Interviewer: An exposed leucine sits among acidic residues on a helix of our target, the Rho-binding antiterminator from Crenobacter.

The target sequence: MAGENMARPLCCKNPVFQESTMSSTYRPVACDYYSELELTCLSRKRCAIHYHDDAGREFETLARITDLVTRDAQEFAVLDDGGEIRLDRLISVDGKRRADYGEE

The starting minibinder: QKELKELLIKEYQRWRQKRRREFRRSIRKILKKNPSPEEIREYYYNFKKMLKEAFRIVLRLLQ

This is the structural model for those sequences.
């Protein structure tokens, strides 16, 4: 699945998912994990980012996090390829697994 | 320049750690007063807002 690492997903990108029932409720990630993401962003390090979608399908990309933004009480990582990942969908960034930072 | 940017990141990290320690002390004192859930949420929101504002400034300075 070469360059279609879902990096250019014509399908899933902006589907009409109004009223998506697959647990779209955002719960903020652990404060320490957010701090790790900030440092990764500030360092401009190109790193492996492992994440999943609402259906549980897993993806991996090599990218830089260029910004962390908040919209509608949700937090996103902005990537240098133009993509955005809601932080609760992250599995690991630069080897740092979100599940290892479970407490606030 | 690159060395200056690395220093800025280190200083931000130190500042953030200090603010977090201070926040933990403050939240413990506040929790002793049996605050409402809304008061607790507001306290966390204001702390996170401060950190995000600082992050915005640091990111802009690194560009």
């Amino acid at each position: 699945m070469a360059g279609e690492n879902m990096a250019r997903p014509l399908c899933c990108k902006n589907p009409v998912f109004q009223e998506s029932t697959m647990s779209s409720t955002y719960r903020p990630v652990a404060c320490d994990y957010y701090s790790e993401l900030e440092l990764t962003c500030l360092s401009r390090k190109r790193c492996a980012i492992h994440y999943h979608d609402d259906a549980g399908r897993e993806f991996e990309t090599l990218a830089r996090i260029t910004d962390l933004v908040t919209r509608d009480a949700q937090e996103f990582a902005v990537l240098d390829d133009g993509g955005e990942i809601r932080l609760d969908r992250l599995i690991s960034v630069d080897g740092k697994r979100r599940a290892d930072y479970g407490e606030e | 320049q690159k060395e200056l940017k690395e220093l800025l990141i280190k200083e931000y990290q130190r500042w953030r750690q200090k603010r977090r320690r201070e926040f933990r002390r403050s939240i413990r004192k506040i929790l002793k007063k049996n605050p409402s859930p809304e008061e607790i949420r507001e306290y966390y929101y204001n702390f996170k807002k401060m950190l995000k504002e600082a992050f915005r400034i640091v990111l802009r300075l690194l560009q």

How do they meet?

Designer: Every structure and binding effect here is a computational prediction, not a measurement. That leucine, target Leu42, touches Ile9 and Tyr12 on the binder's first helix and Phe55, Val58, Leu59 and Leu62 on its second. Salt bridges flank this patch.

Interviewer: Will the target be bound less tightly with serine in place of the binder's Arg56?

Designer: Yes, less tightly, by prediction. Arginine pairs with target Asp67 and hydrogen-bonds to the backbone of Leu68. Serine, short and uncharged, keeps no lasting contact.

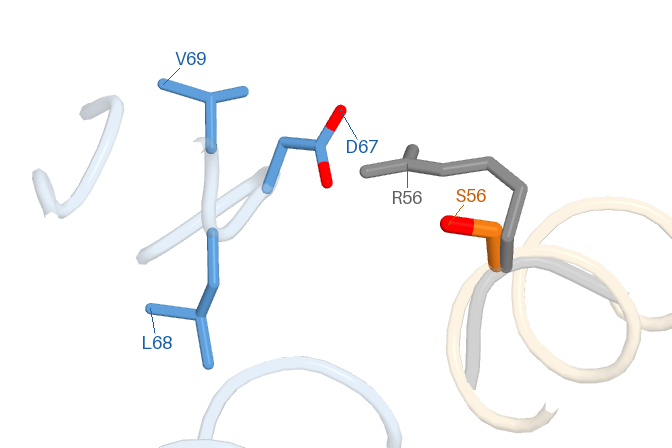
Serine (orange) in place of Arg56 (gray), with target Asp67, Leu68 and Val69 (blue). Throughout, dashed lines are the polar contacts of just the one model drawn; a bond that most other predictions lack is treated as absent in the text.

Interviewer: True or false: aspartate in place of Lys52 loosens binding.

Designer: True; predicted binding is far weaker. This second-helix lysine hydrogen-bonds to target Thr70 and forms a salt bridge with Glu75. Aspartate only grazes target Tyr34 and Thr70, and Glu75 may repel it.

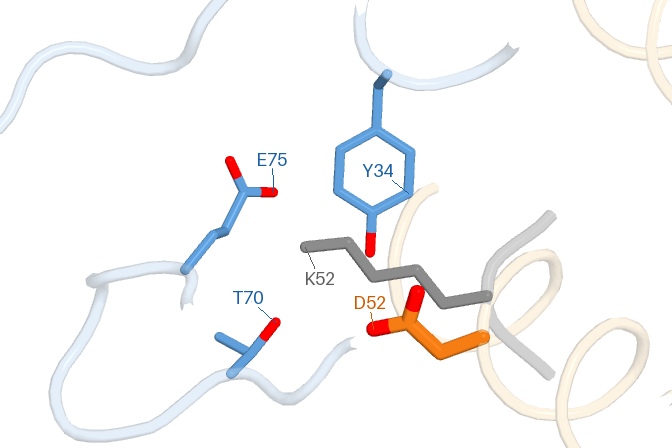
Aspartate in place of Lys52, with target Tyr34, Thr70 and Glu75.

Interviewer: How would binding shift with glutamine in place of Phe55?

Designer: It is predicted to weaken greatly. The ring rests against target Glu38, Cys41, Leu42 and Leu68, a largely nonpolar pocket that probably suits an amide poorly. This candidate cannot be placed reliably.

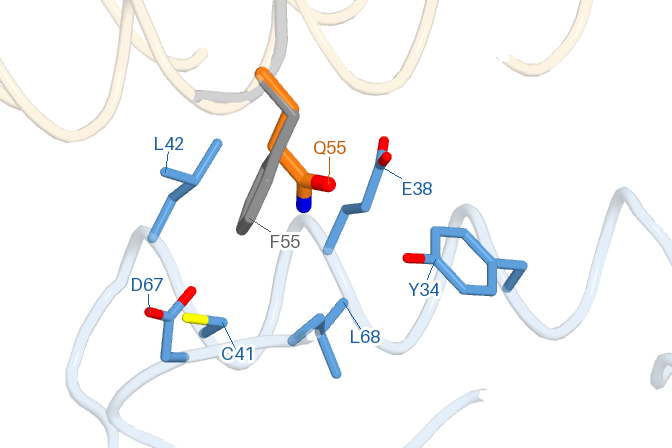
Glutamine in place of Phe55, overlaid on the earlier pose, with target Cys41 and Leu42.

Interviewer: Will binding loosen with leucine in place of Phe55, lysine in place of Arg56 and aspartate in place of Gln63?

Designer: Yes, a large loss is predicted. The changes alter the pocket ring, the partner of target Asp67, and a terminal residue that brushes target Arg44. The new arrangement is uncertain, and this candidate alone cannot apportion blame.

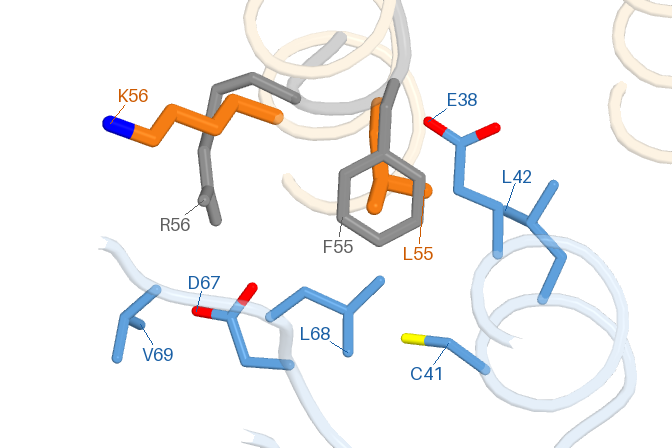
Leucine and lysine in place of Phe55 and Arg56, with target Leu42, Asp67 and Leu68.

Interviewer: True or false: methionine in place of Lys52 weakens binding.

Designer: True; modelled binding falls sharply, with no dependable placement. Methionine has similar reach but lacks the charged tip, which target Thr70 and Glu75 seem to need.

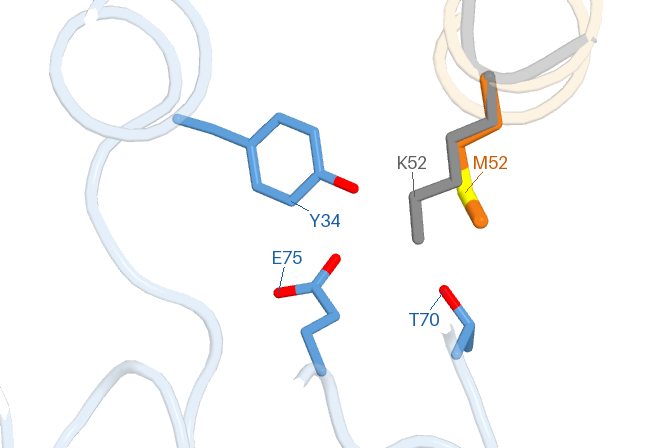
Methionine in place of Lys52, overlaid on the earlier pose, with target Thr70 and Glu75.

Interviewer: What would asparagine in place of Phe55 do?

Designer: Expected binding drops steeply. Its contacts are unclear, but a small polar group probably cannot cover target Cys41 and Leu42 as the ring does.

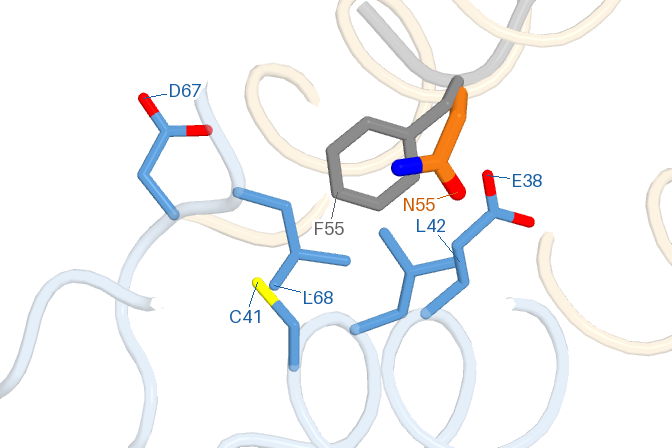
Asparagine in place of Phe55, overlaid on the earlier pose, with target Cys41 and Leu42.

Interviewer: Will the target be held less tightly with only leucine in place of Phe55?

Designer: Yes, far less tightly in the prediction, and without a settled position. Leucine is hydrophobic too, so the pocket apparently also needs the ring's size or flatness.

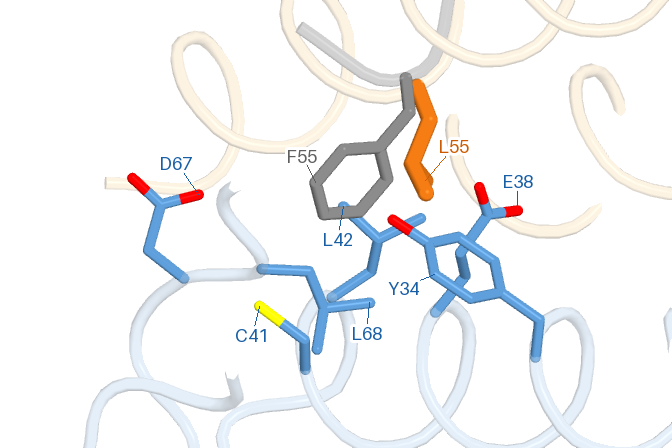
Leucine in place of Phe55, overlaid on the earlier pose, with target Leu42 and Leu68.

Interviewer: True or false: binding weakens with lysine in place of Arg16, histidine in place of Phe55 and isoleucine in place of Leu59.

Designer: True, by a wide computed margin. Originally, Arg16 engages target Ser35 and Glu38, while Leu59 touches target Leu42 and Asp67. The new contacts are uncertain. Histidine's smaller, more polar ring is a plausible cause, but is not isolated.

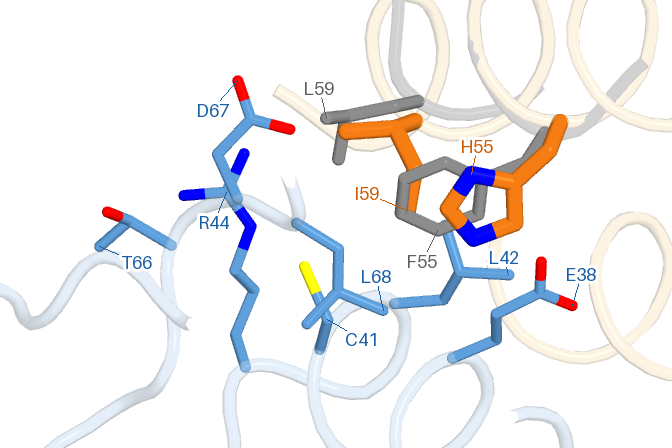
Histidine and isoleucine in place of Phe55 and Leu59, overlaid on the earlier pose, with target Leu42 and Asp67.

Interviewer: How would binding shift with glutamine in place of Arg16?

Designer: It is predicted to strengthen. This first-helix position still touches target Ser35, and trades its salt bridge with Glu38 for a hydrogen bond. Binder Tyr12 gains packing against target Leu39, and binder Lys48 bonds to the backbone of target Val29. Perhaps the shorter side chain lets the helices settle better. This becomes the parent sequence, on which changes build.

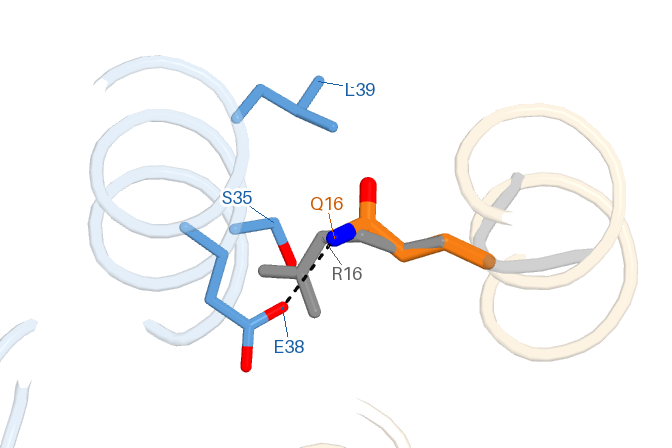
Glutamine in place of Arg16, the old binder overlaid on the new pose, with target Ser35, Glu38 and Leu39.

Interviewer: Will binding loosen with phenylalanine in place of Tyr12?

Designer: No, it is expected to tighten. The hydrogen bond to target Glu38 goes, but the ring now lies against Glu38 as well as Leu39 and Leu42. Packing seems to matter more here than the hydroxyl. The parent sequence takes this change.

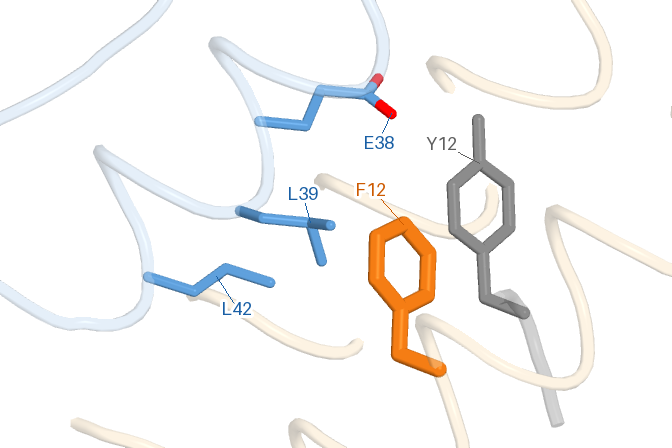
Phenylalanine in place of Tyr12, with target Glu38, Leu39 and Leu42.

Interviewer: True or false: with leucine in place of Lys52, the candidate binds less tightly than the parent sequence.

Designer: True, far less tightly as modelled, with no trustworthy placement. Lysine here leans on target Tyr34 besides bonding to Thr70 and Glu75. Leucine could offer packing but neither bond, which probably explains the loss.

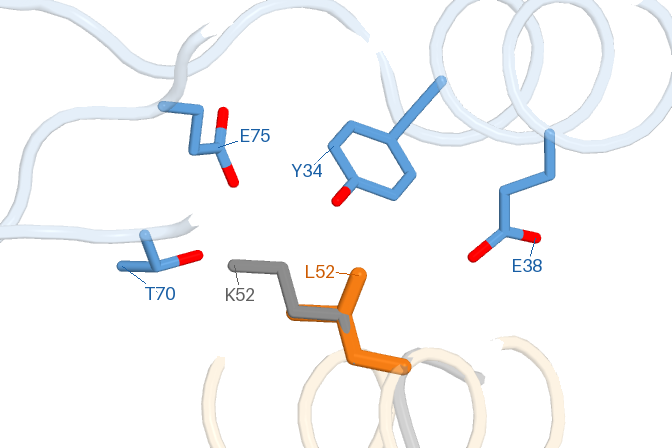
Leucine in place of Lys52, overlaid on the earlier pose, with target Tyr34, Thr70 and Glu75.

Interviewer: How would binding respond to alanine in place of Gln13?

Designer: Predicted binding stays about level. Either residue touches target Leu39 from the first helix, so the amide appears dispensable. The parent sequence stands.

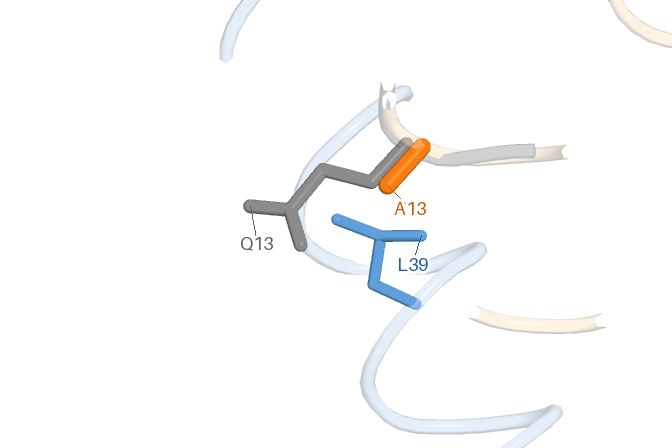
Alanine in place of Gln13, with target Leu39.

Interviewer: Will binding loosen with lysine in place of both Gln13 and Leu59, and arginine in place of Lys48?

Designer: No, it is predicted to tighten. Lys13 still touches target Leu39. Arg48, on the second helix, keeps lysine's contacts with the target: a backbone bond to Val29, packing against Cys31 and Tyr34, and a salt bridge with Glu75. Lys59 retains target Leu42 while adding contact with Asp67 and a hydrogen bond to the Thr66 backbone. That reach may help, but no change is isolated. All three enter the parent sequence.

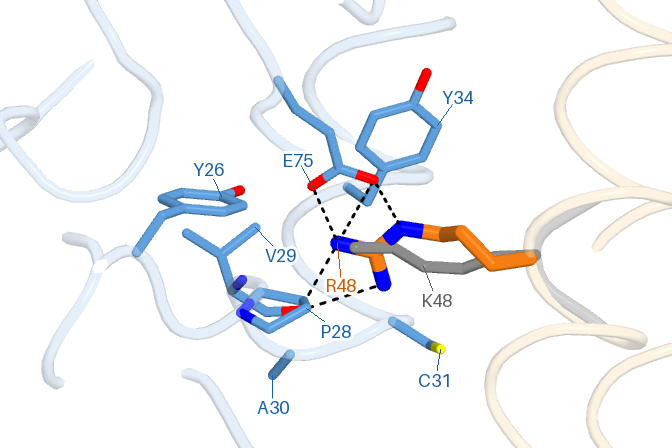
Arginine in place of Lys48, with target Val29, Cys31, Tyr34 and Glu75.

Interviewer: True or false: binding weakens with isoleucine in place of Arg24, lysine in place of Phe55 and methionine in place of Gln63.

Designer: True; the computed loss is large and the geometry unresolved. In the parent sequence, Arg24 touches target Glu104 and Gln63 has no stable partner. Burying a charge in the ring's pocket is probably costly, though the other changes may contribute.

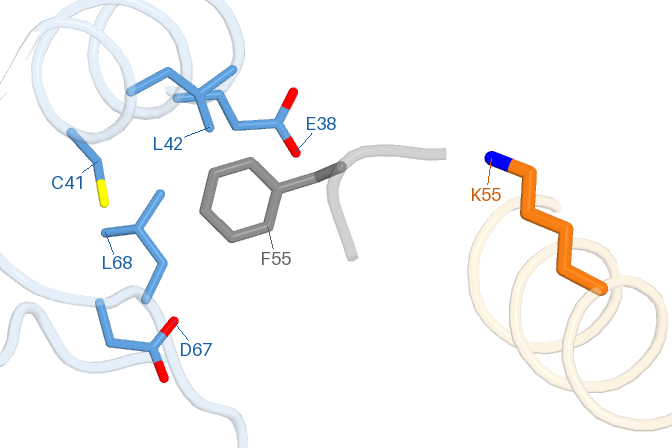
Lysine in place of Phe55, overlaid on the earlier pose, with target Cys41, Leu42 and Leu68.

Interviewer: How would binding shift with tyrosine in place of Phe55?

Designer: Little shift is expected. Tyrosine preserves the ring's packing and adds hydrogen bonds to target Asp67 and the Leu68 backbone. These may merely repay the cost of taking its hydroxyl out of water. Phenylalanine stays.

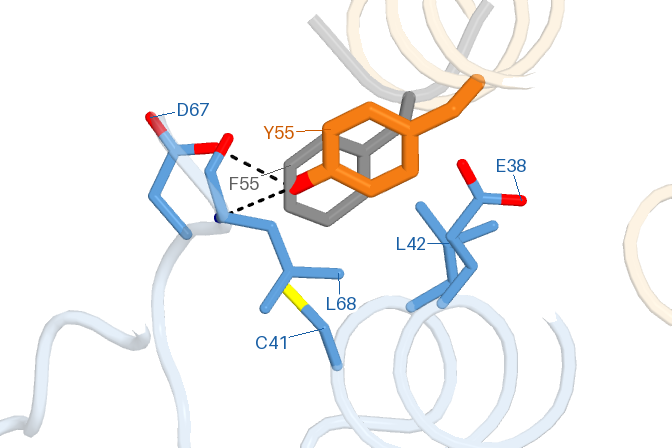
Tyrosine in place of Phe55, with target Leu42, Asp67 and Leu68.

Interviewer: Will the target be bound less tightly with glutamine in place of Arg20?

Designer: No, about equally tightly, by prediction. This first-helix arginine rests against target Asp32 and Glu104. Glutamine keeps Asp32, loses Glu104, and hydrogen-bonds to target Ser35 and the Cys31 backbone, apparently an even trade. Arginine stays.

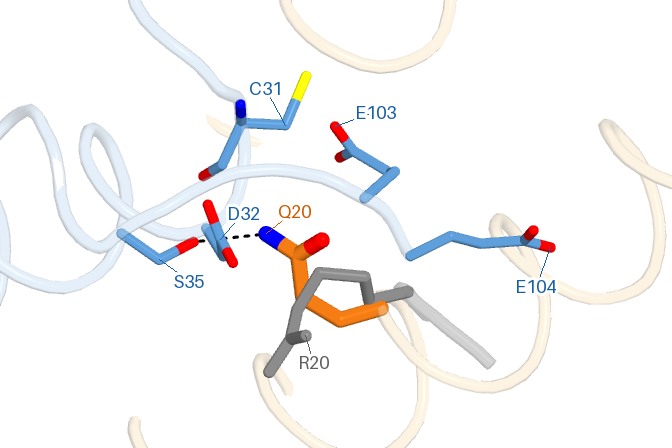
Glutamine in place of Arg20, with target Cys31, Asp32, Ser35 and Glu104.

Interviewer: Which design comes out best?

Designer: The one carrying Phe12, Lys13, Gln16, Arg48 and Lys59. It is predicted to bind far better than the start, with a confidently modelled interface.

Its sequence: QKELKELLIKEFKRWQQKRRREFRRSIRKILKKNPSPEEIREYYYNFRKMLKEAFRIVKRLLQ

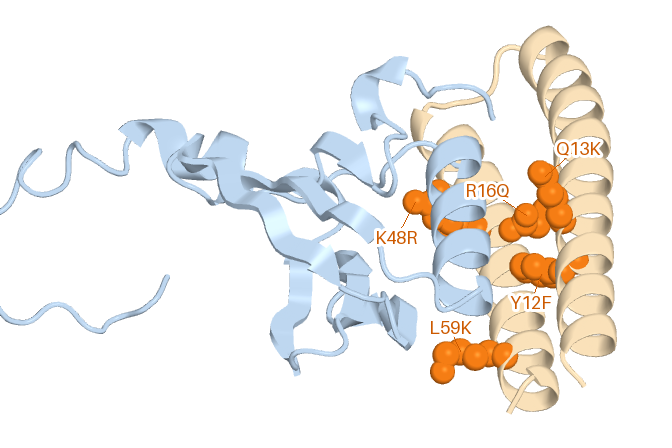
The final complex, with the target pale blue, the binder pale orange and changed side chains as orange spheres.

Interviewer: What does this target want from a binder?

Designer: The predictions favor hydrophobic cover around target Leu42, with phenylalanine at binder position 12 and phenylalanine or tyrosine at 55. They favor positive Lys52 and Arg56 facing target Glu75 and Asp67, but neutral glutamine over arginine at 16, beside target Glu38. Binder Lys13, Arg48 and Lys59 are favored as a set, while positions 13 and 20 allow some variety. They argue against small, aliphatic or charged replacements for the ring at 55, nonpolar or acidic residues at 52, and shortening Arg56 to serine.